Scientist: The target is a TetR family transcriptional regulator from Lactobacillaceae.

Target sequence: MNYGQQENARVKEQIVKGLFTELKTKPFSEIRIASLIKTAGVGRTSYYRNFDSKEEIVDYYLSELVQVRRSSQSIPTWTRSSVADNLEDIFSFFLSQKERFLLLFKSGLSSYVFDYFRNIPKNNPQEGQQHLPNHNPYLLAFFTGALPSVLFEWLKRDSPESPKEMAVMLTKMLPPEIFVDEK

Starting binder: MEHISLDYFSPEKRKRLARKFKEFLKANGADPKSDDELFKKVLRKFMKKRYEEDPPEEDVESYAKYFRSQ

Modelled complex:
């Protein structure tokens, strides 16, 4: 990574931090770029060099979450026998992201969270079946709608169940057709 | 109001911005060969929408020169 790329990455992280600071006190729609860049401690030109809109900051943050997960785990398969382990990893990861995840839901950005989960197969095309359920599109919509909703409820309640307990519980709630083992 | 200079953008970012403006021109009943008055009127609208403030005229001139060359 060259100096320009390192500088842009640092500025992007400052802007993400500034966004989540603003979200603590106002809904996303009310955030102005002038306030955001002041909060982030970055110059106006540095902001526009990195993002075309405040919506792109949310997309960037969510895309970075995918990369952090991929760098820290082996490629999972979504079979009936592995589903609970895969879900446990997901619950553990989003527990580590608790504050920011809750802010997305509370500040008018829940649609971005649902779109993020729905688009994981599209955003990871090289390993679709092995990384995510690649089933009936209605079952996929059901799973990708249920998961962020359950995550939000659990984290809002201050996560009294362990990630493993949540994974086991969610596995029992899902239709078995979602995770069909390969023959 | 602080200048937002194209010189601080990478060549790829400038080209991407020019493509977005070309689409915006079409949506507003103009094209890259429109007279200077219409072109800059649409450009100011584009810049205001993007940057949330009326652009300095110096930036409008600079952007117009670059965008017409694309």
């Amino acid at each position: 990574m060259n100096y320009g790329q390192q500088e842009n990455a640092r500025v992007k992280e400052q802007i993400v931090k500034g966004l989540f600071t603003e979200l603590k006190t106002k809904p996303f729609s009310e955030i102005r770029i002038a306030s955001l860049i002041k909060t982030a401690g970055v110059g106006r030109t540095s902001y526009y060099r990195n993002f075309d809109s405040k919506e792109e900051i949310v997309d960037y943050y969510l895309s970075e979450l995918v990369q952090v997960r991929r760098s820290s785990q082996s490629i999972p398969t979504w079979t009936r026998s592995s589903v609970a382990d895969n879900l446990e990893d997901i619950f553990s990861f989003f527990l580590s992201q608790k504050e920011r995840f809750l802010l997305l839901f509370k500040s008018g950005l829940s649609s971005y969270v649902f779109d993020y989960f729905r688009n994981i197969p599209k955003n990871n095309p090289q390993e679709g079946q092995q990384h995510l359920p690649n089933h009936n599109p209605y079952l996929l919509a059901f799973f990708t709608g249920a998961l962020p909703s359950v995550l939000f409820e659990w984290l809002k309640r201050d996560s009294p169940e362990s990630p493993k307990e949540m994974a086991v519980m969610l596995t029992k709630m899902l239709p078995p057709e979602i995770f069909v083992d390969e023959k | 109001m602080e200048h937002i200079s194209l010189d601080y953008f990478s060549p790829e970012k400038r080209k991407r911005l020019a493509r977005k403006f070309k689409e915006f021109l079409k949506a507003n009943g103009a094209d890259p060969k429109s007279d200077d008055e219409l072109f800059k009127k649409v450009l100011r609208k584009f810049m205001k929408k993007r940057y949330e403030e009326d652009p300095p005229e110096e930036d409008v001139e600079s952007y117009a020169k670059y965008f017409r060359s694309q």

Nothing here has been made or measured; all structures and binding effects are predictions.

Scientist: True or false: E2G+F9S+Y51F would boost the binder's predicted affinity.

Colleague: False; it goes down. Binder positions 2 and 9 lie in loops and 51 in helix 2. Neither design docks reliably, so contacts cannot explain the drop. The starting design remains the parent.

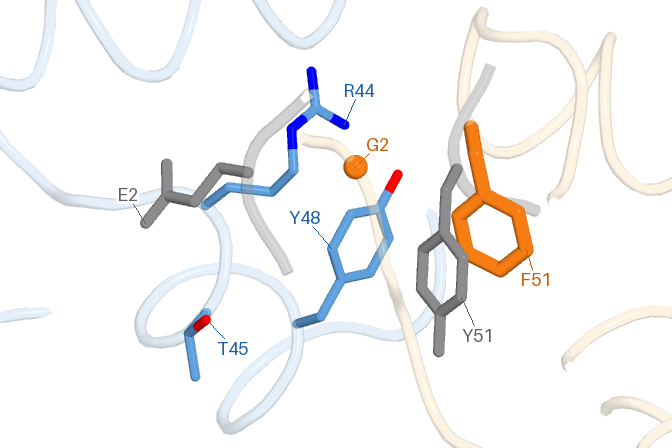
Y51F and E2G near target R44, T45 and Y48, with old side chains gray, new ones orange and target residues blue. Throughout, dashed lines are the polar contacts of just the one model drawn; some don't hold up in repeat predictions, and the text doesn't count them.

Scientist: Would E2Q be expected to bind better or worse than the parent?

Colleague: Neither; about the same. Removing the charge while keeping a polar side chain still leaves the binder without a settled position, and the parent stays.

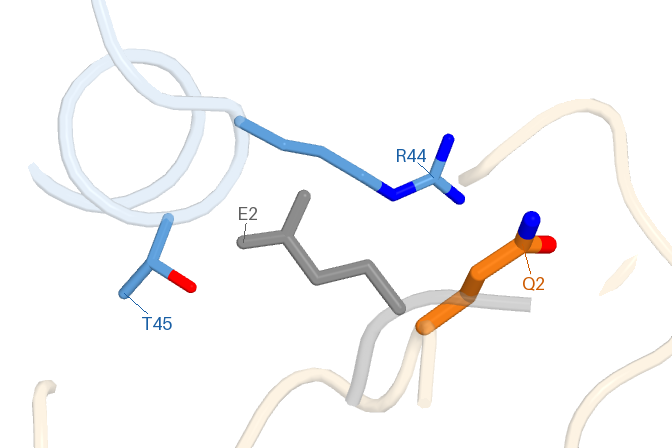
E2Q with target R44 and T45.

Scientist: Is E2M+Y8E+K13T tolerated without loss of predicted affinity?

Colleague: Yes, and it even improves greatly. A defined complex now appears. Binder M2 nestles against target I33, A34, I37, R44 and Y48, a largely hydrophobic patch that should suit its flexible, nonpolar side chain. Binder E8, also in the opening loop, hydrogen-bonds to target T45, while T13 in helix 1 only grazes target Y48 and R49. The credit cannot be divided, and all three replacements enter the new parent.

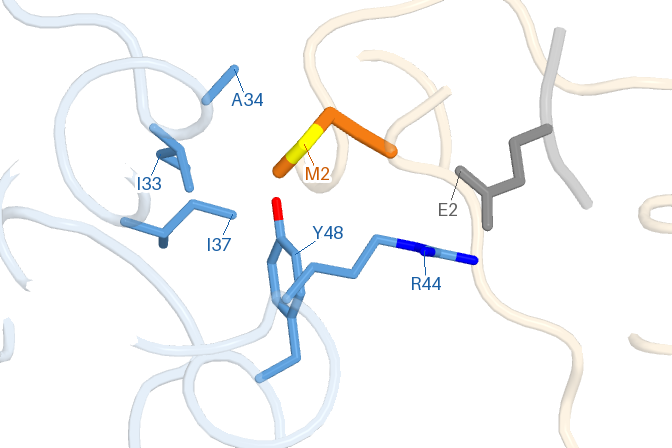
E2M, with the old binder superimposed on the new pose, beside target I33, A34, I37, R44 and Y48.

Scientist: Can I4V out-bind that parent in the predictions?

Colleague: Yes, it can. In the binder's opening loop, isoleucine rested against target R44, T45 and Y48; valine keeps R44 and T45 but lets go of Y48. Losing a contact does not explain a gain, though the shorter side chain may fit more easily. V4 is carried forward.

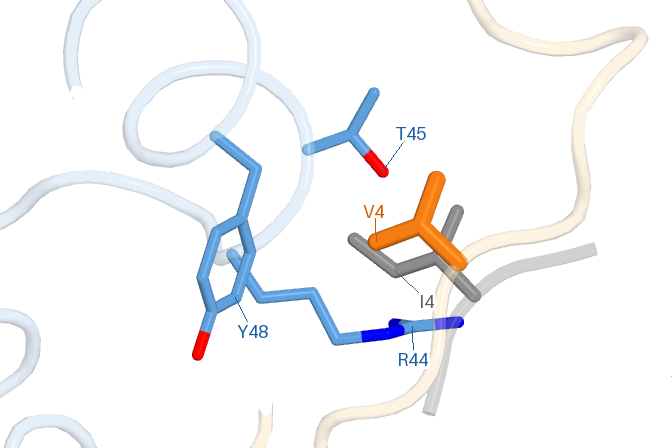
I4V with target R44, T45 and Y48.

Scientist: True or false: V4M+R50M+E52Y would raise the computed affinity.

Colleague: False; it falls sharply, and the docking becomes uncertain. In the parent, R50 in helix 2 lies against target Y48, hydrogen-bonds to it and forms a salt bridge with target D52. Binder E52, in the following loop, pairs with target R32 and hydrogen-bonds to the backbone of target I33. Removing both charges may be the cost, but binder position 4 also grows. The parent stays.

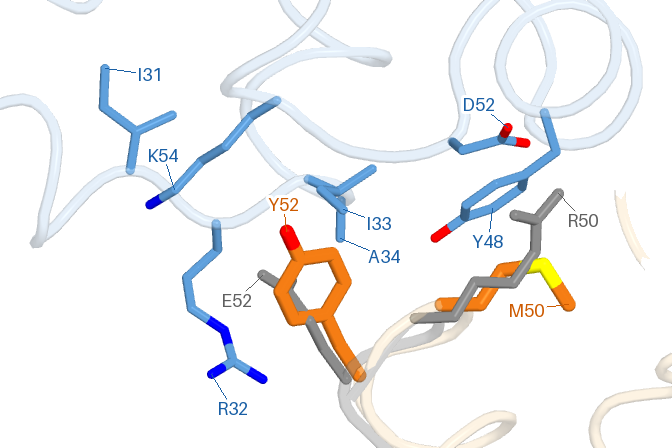
E52Y and R50M, overlaid on the parent's pose, near target R32, I33, Y48 and D52.

Scientist: Would V4I+K20R+L43A be modelled as binding better or worse?

Colleague: Much worse, with no dependable placement, so the parent stays. Binder K20, in helix 1, had leaned on target D52 and paired with target E56. Binder L43 had no lasting target contact, but shrinking it could loosen helix 2's support. Isoleucine at position 4 docked earlier, so that reversal is unlikely to explain everything.

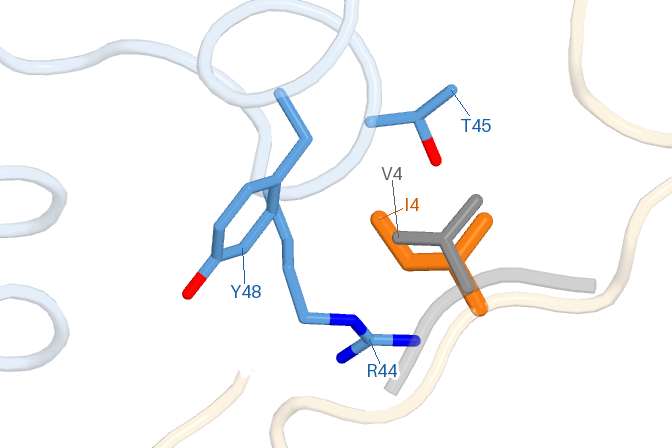
V4I with target R44, T45 and Y48.

Scientist: Is M2Q+D7S+K20R+N28Q tolerated without loss of expected affinity?

Colleague: No, much is lost, and the parent stays. The binder still docks, but Q2 touches only target A34 and R44, giving up I33, I37 and Y48. A polar amide probably suits that patch poorly. Binder R20 forms salt bridges with target D52 and E56, V4 regains target Y48, and binder positions 7 and 28 make no consistent contact before or after. M2Q is the likeliest cause, though it is not isolated.

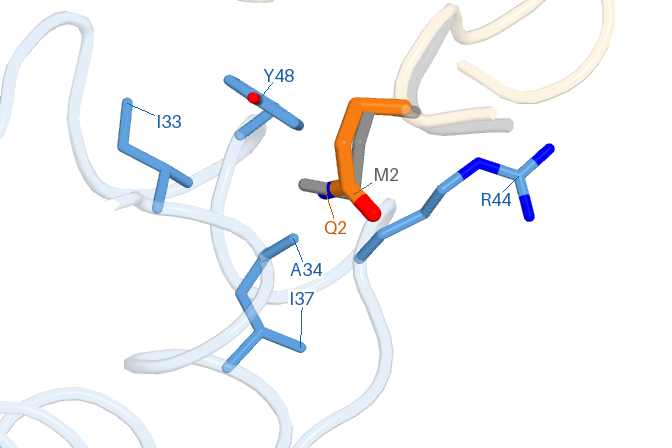
M2Q with target I33, A34, I37, R44 and Y48.

Scientist: Is R16N predicted to out-bind the parent?

Colleague: No, it falls far short. From helix 1, binder R16 formed a salt bridge with target D52 and a hydrogen bond to the backbone of target R49. Asparagine, shorter and neutral, holds neither. Binder V4 picks up target Y48 and binder R50 settles against target D52, but that apparently cannot compensate. R16 stays.

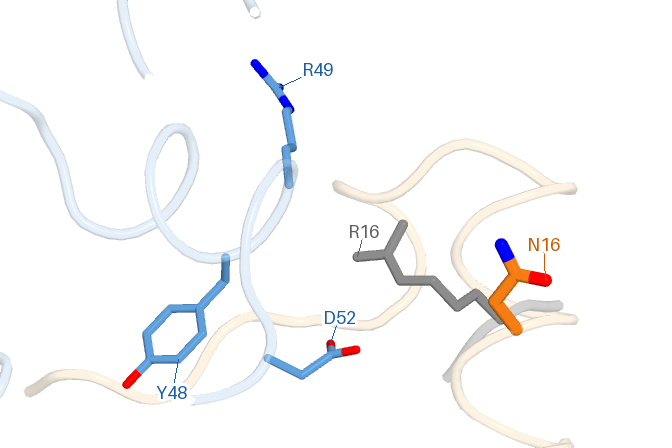
R16N with target Y48, R49 and D52.

Scientist: True or false: F9T+T13H+K20R would strengthen predicted binding.

Colleague: False; it weakens greatly, and no clear binding arrangement survives. Threonine removes the ring that binder F9 laid against target Y48, and histidine adds bulk where T13 skimmed target Y48 and R49. Either could disturb the fit. K20R has appeared in a docked variant, though only ever in designs that fare poorly, so it is not cleared. The parent stays.

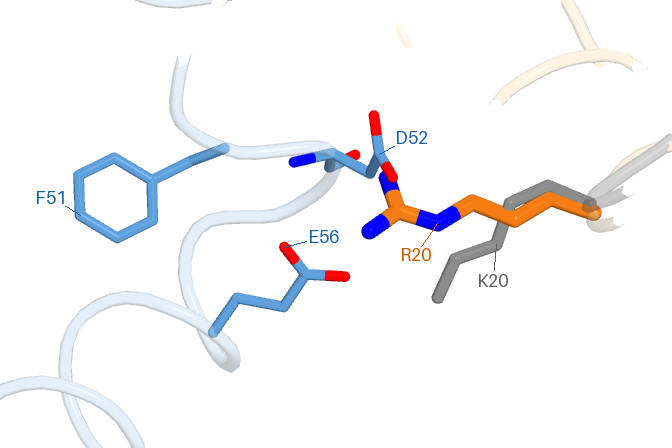
K20R, overlaid on the parent's pose, near target F51, D52 and E56.

Scientist: Would E52M bind better or worse in the model?

Colleague: Far worse, and its position on the target becomes unreliable. Methionine could still offer the packing that binder E52 had with target R32 and I33, but it cannot form the salt bridge to R32 or replace the carboxylate's hydrogen bond to the I33 backbone. This single replacement suggests those polar links anchor the loop. E52 stays.

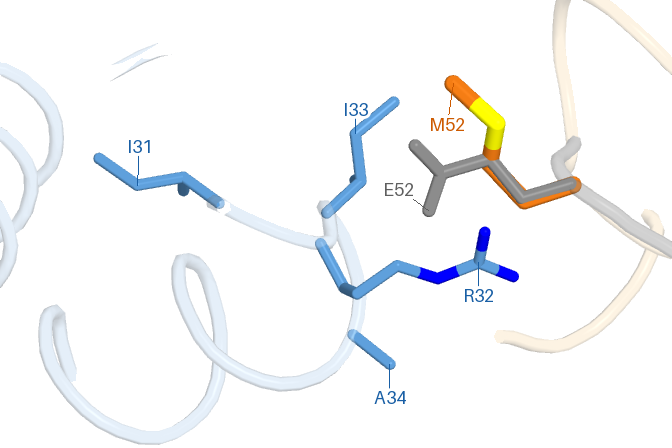
E52M, overlaid on the parent's pose, near target I31, R32, I33 and A34.

Scientist: Is H3V tolerated without loss of computed affinity?

Colleague: Yes, and it even improves. Binder position 3 hydrogen-bonds to target R44 through its backbone both before and after, so the contacts offer no explanation. Perhaps the branched valine favors an extended loop shape. V3 joins the parent.

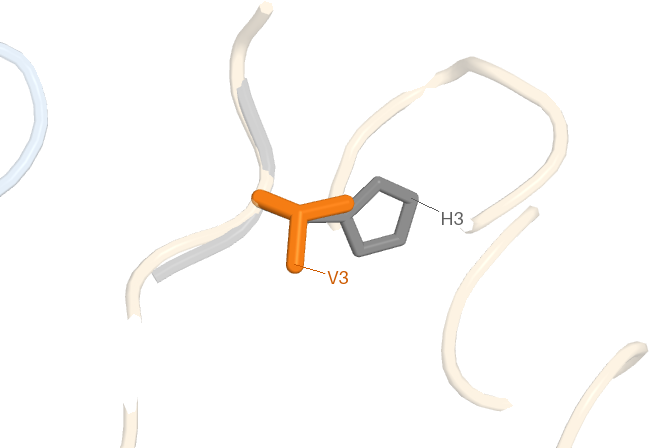
H3V, with no target residue near enough to be drawn.

Scientist: Can R16Y+R50Q+E52L out-bind the parent, as modelled?

Colleague: No, it falls far short and has no trustworthy docking. It removes the charges through which binder R16 and R50 paired with target D52, and binder E52 with target R32. Single replacements at 16 and 52 have each been costly, so this says little about position 50. The parent stays.

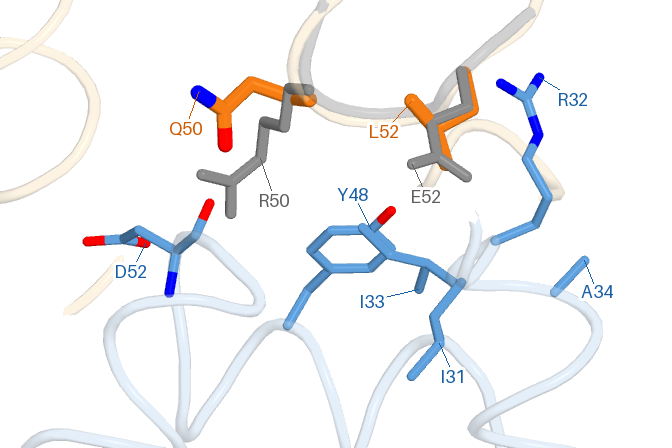
E52L and R50Q, overlaid on the parent's pose, near target R32, I33, Y48 and D52.

Scientist: True or false: M1D+L17I+K33S+R50Y would boost the expected affinity.

Colleague: True, it goes up. Binder Y50 keeps arginine's backbone hydrogen bond and packing with target Y48. In place of the salt bridge, it lies against target D52 and hydrogen-bonds to it, as a ring bearing a hydroxyl can. Binder R16 now also rests on target D52, and I17 in helix 1 newly brushes it. Binder D1 keeps methionine's backbone bond to target R44, while loop position 33 still has no stable contact. All four are carried forward, with none individually credited.

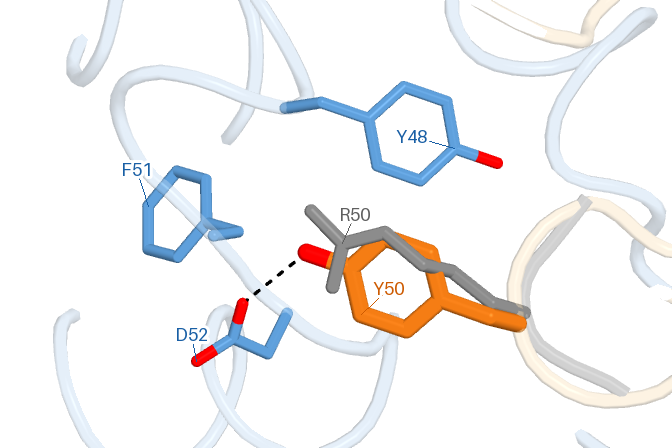
R50Y with target Y48, F51 and D52.

Scientist: Would D1N+Y50R+E52L be predicted to bind better or worse?

Colleague: Far worse, with the docking unresolved, so the parent stays. Arginine at binder position 50 served earlier parents, and position 1 bonded to target R44 through its backbone. Suspicion therefore falls mainly on E52L, which puts a nonpolar side chain where glutamate paired with target R32.

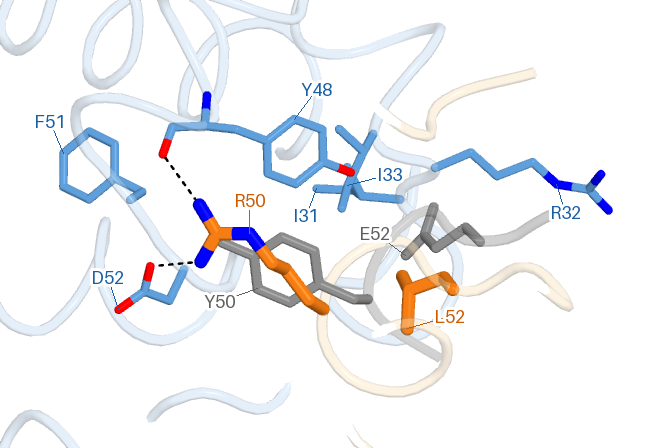
Y50R and E52L near target R32, I33, Y48 and D52.

Scientist: Is D1Q+R16I+Y50F+E52D tolerated without loss of modelled affinity?

Colleague: No, the loss is large, and the binder has no secure placement. Isoleucine removes binder R16's charge, and phenylalanine lacks Y50's hydroxyl, both partners of target D52. Aspartate at binder position 52 remains negative but may be too short to reach target R32 and I33. With position 1 changing too, the causes cannot be separated. The parent stays.

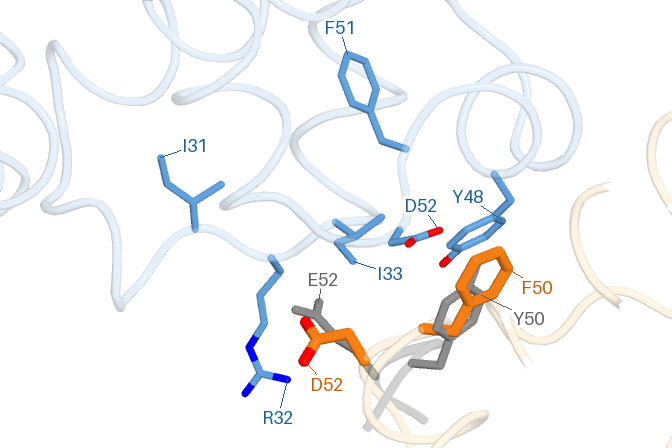
Y50F and E52D near target R32, I33, Y48 and D52.

Scientist: Can R16K out-bind the parent in the predictions?

Colleague: No, it falls far short and no longer docks convincingly. Binder R16 paired with target D52 while hydrogen-bonding to the backbones of target Y48 and R49. Lysine keeps the charge, but its single amino group probably cannot span those partners as arginine's broad guanidinium does. R16 stays.

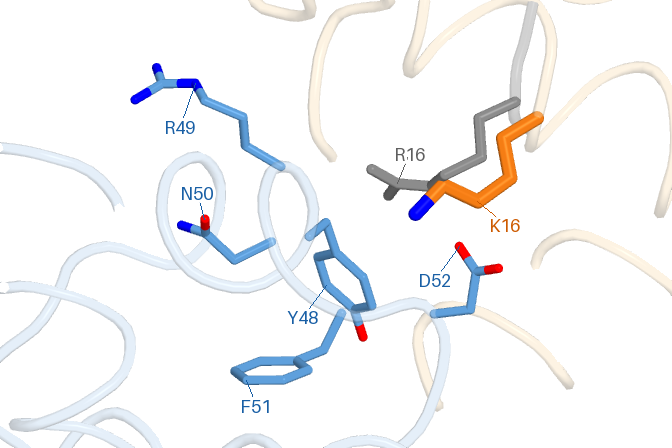
R16K with target Y48, R49, N50, F51 and D52.

Scientist: Which design comes out best overall?

Colleague: The parent formed by M1D+L17I+K33S+R50Y, which also carries E2M+Y8E+K13T, I4V and H3V. It is predicted to bind far better than the start, with a well-defined interface.

Final binder: DMVVSLDEFSPETRKRIARKFKEFLKANGADPSSDDELFKKVLRKFMKKYYEEDPPEEDVESYAKYFRSQ

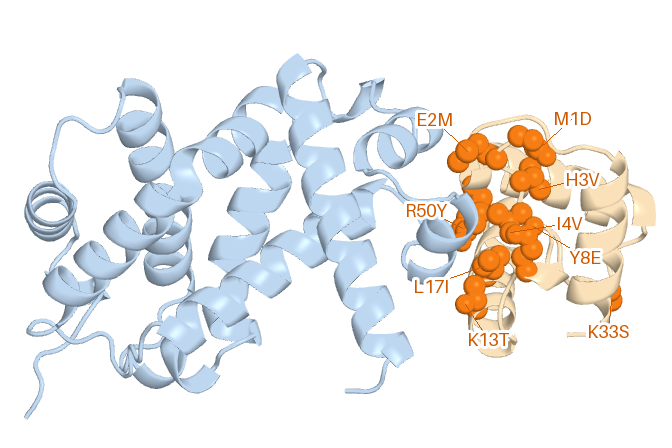
The whole final complex, with the target pale blue, the binder pale orange and side chains that differ from the start as orange spheres.

Scientist: What does this target want from a binder?

Colleague: The predictions favor arginine at binder position 16, facing target D52 and the nearby backbone, and glutamate at binder position 52, facing target R32 and I33. Single replacements support both. They also favor a flexible hydrophobic side chain, methionine, at binder position 2 against target I33, A34, I37 and Y48, though that evidence comes from combined changes. Valine is preferred over histidine at 3 and isoleucine at 4, in a loop whose backbone bonds to target R44.

In the best model, binder F9, Y50 and Y51 set aromatic rings against target Y48, and Y50 also hydrogen-bonds to target D52. Binder E8 engages target R44 and T45, and K20 pairs with target E56. These roles are not individually established.

The predictions argue against replacing binder R16, even with lysine, against nonpolar side chains at binder position 52, and, less firmly, against polar ones at position 2.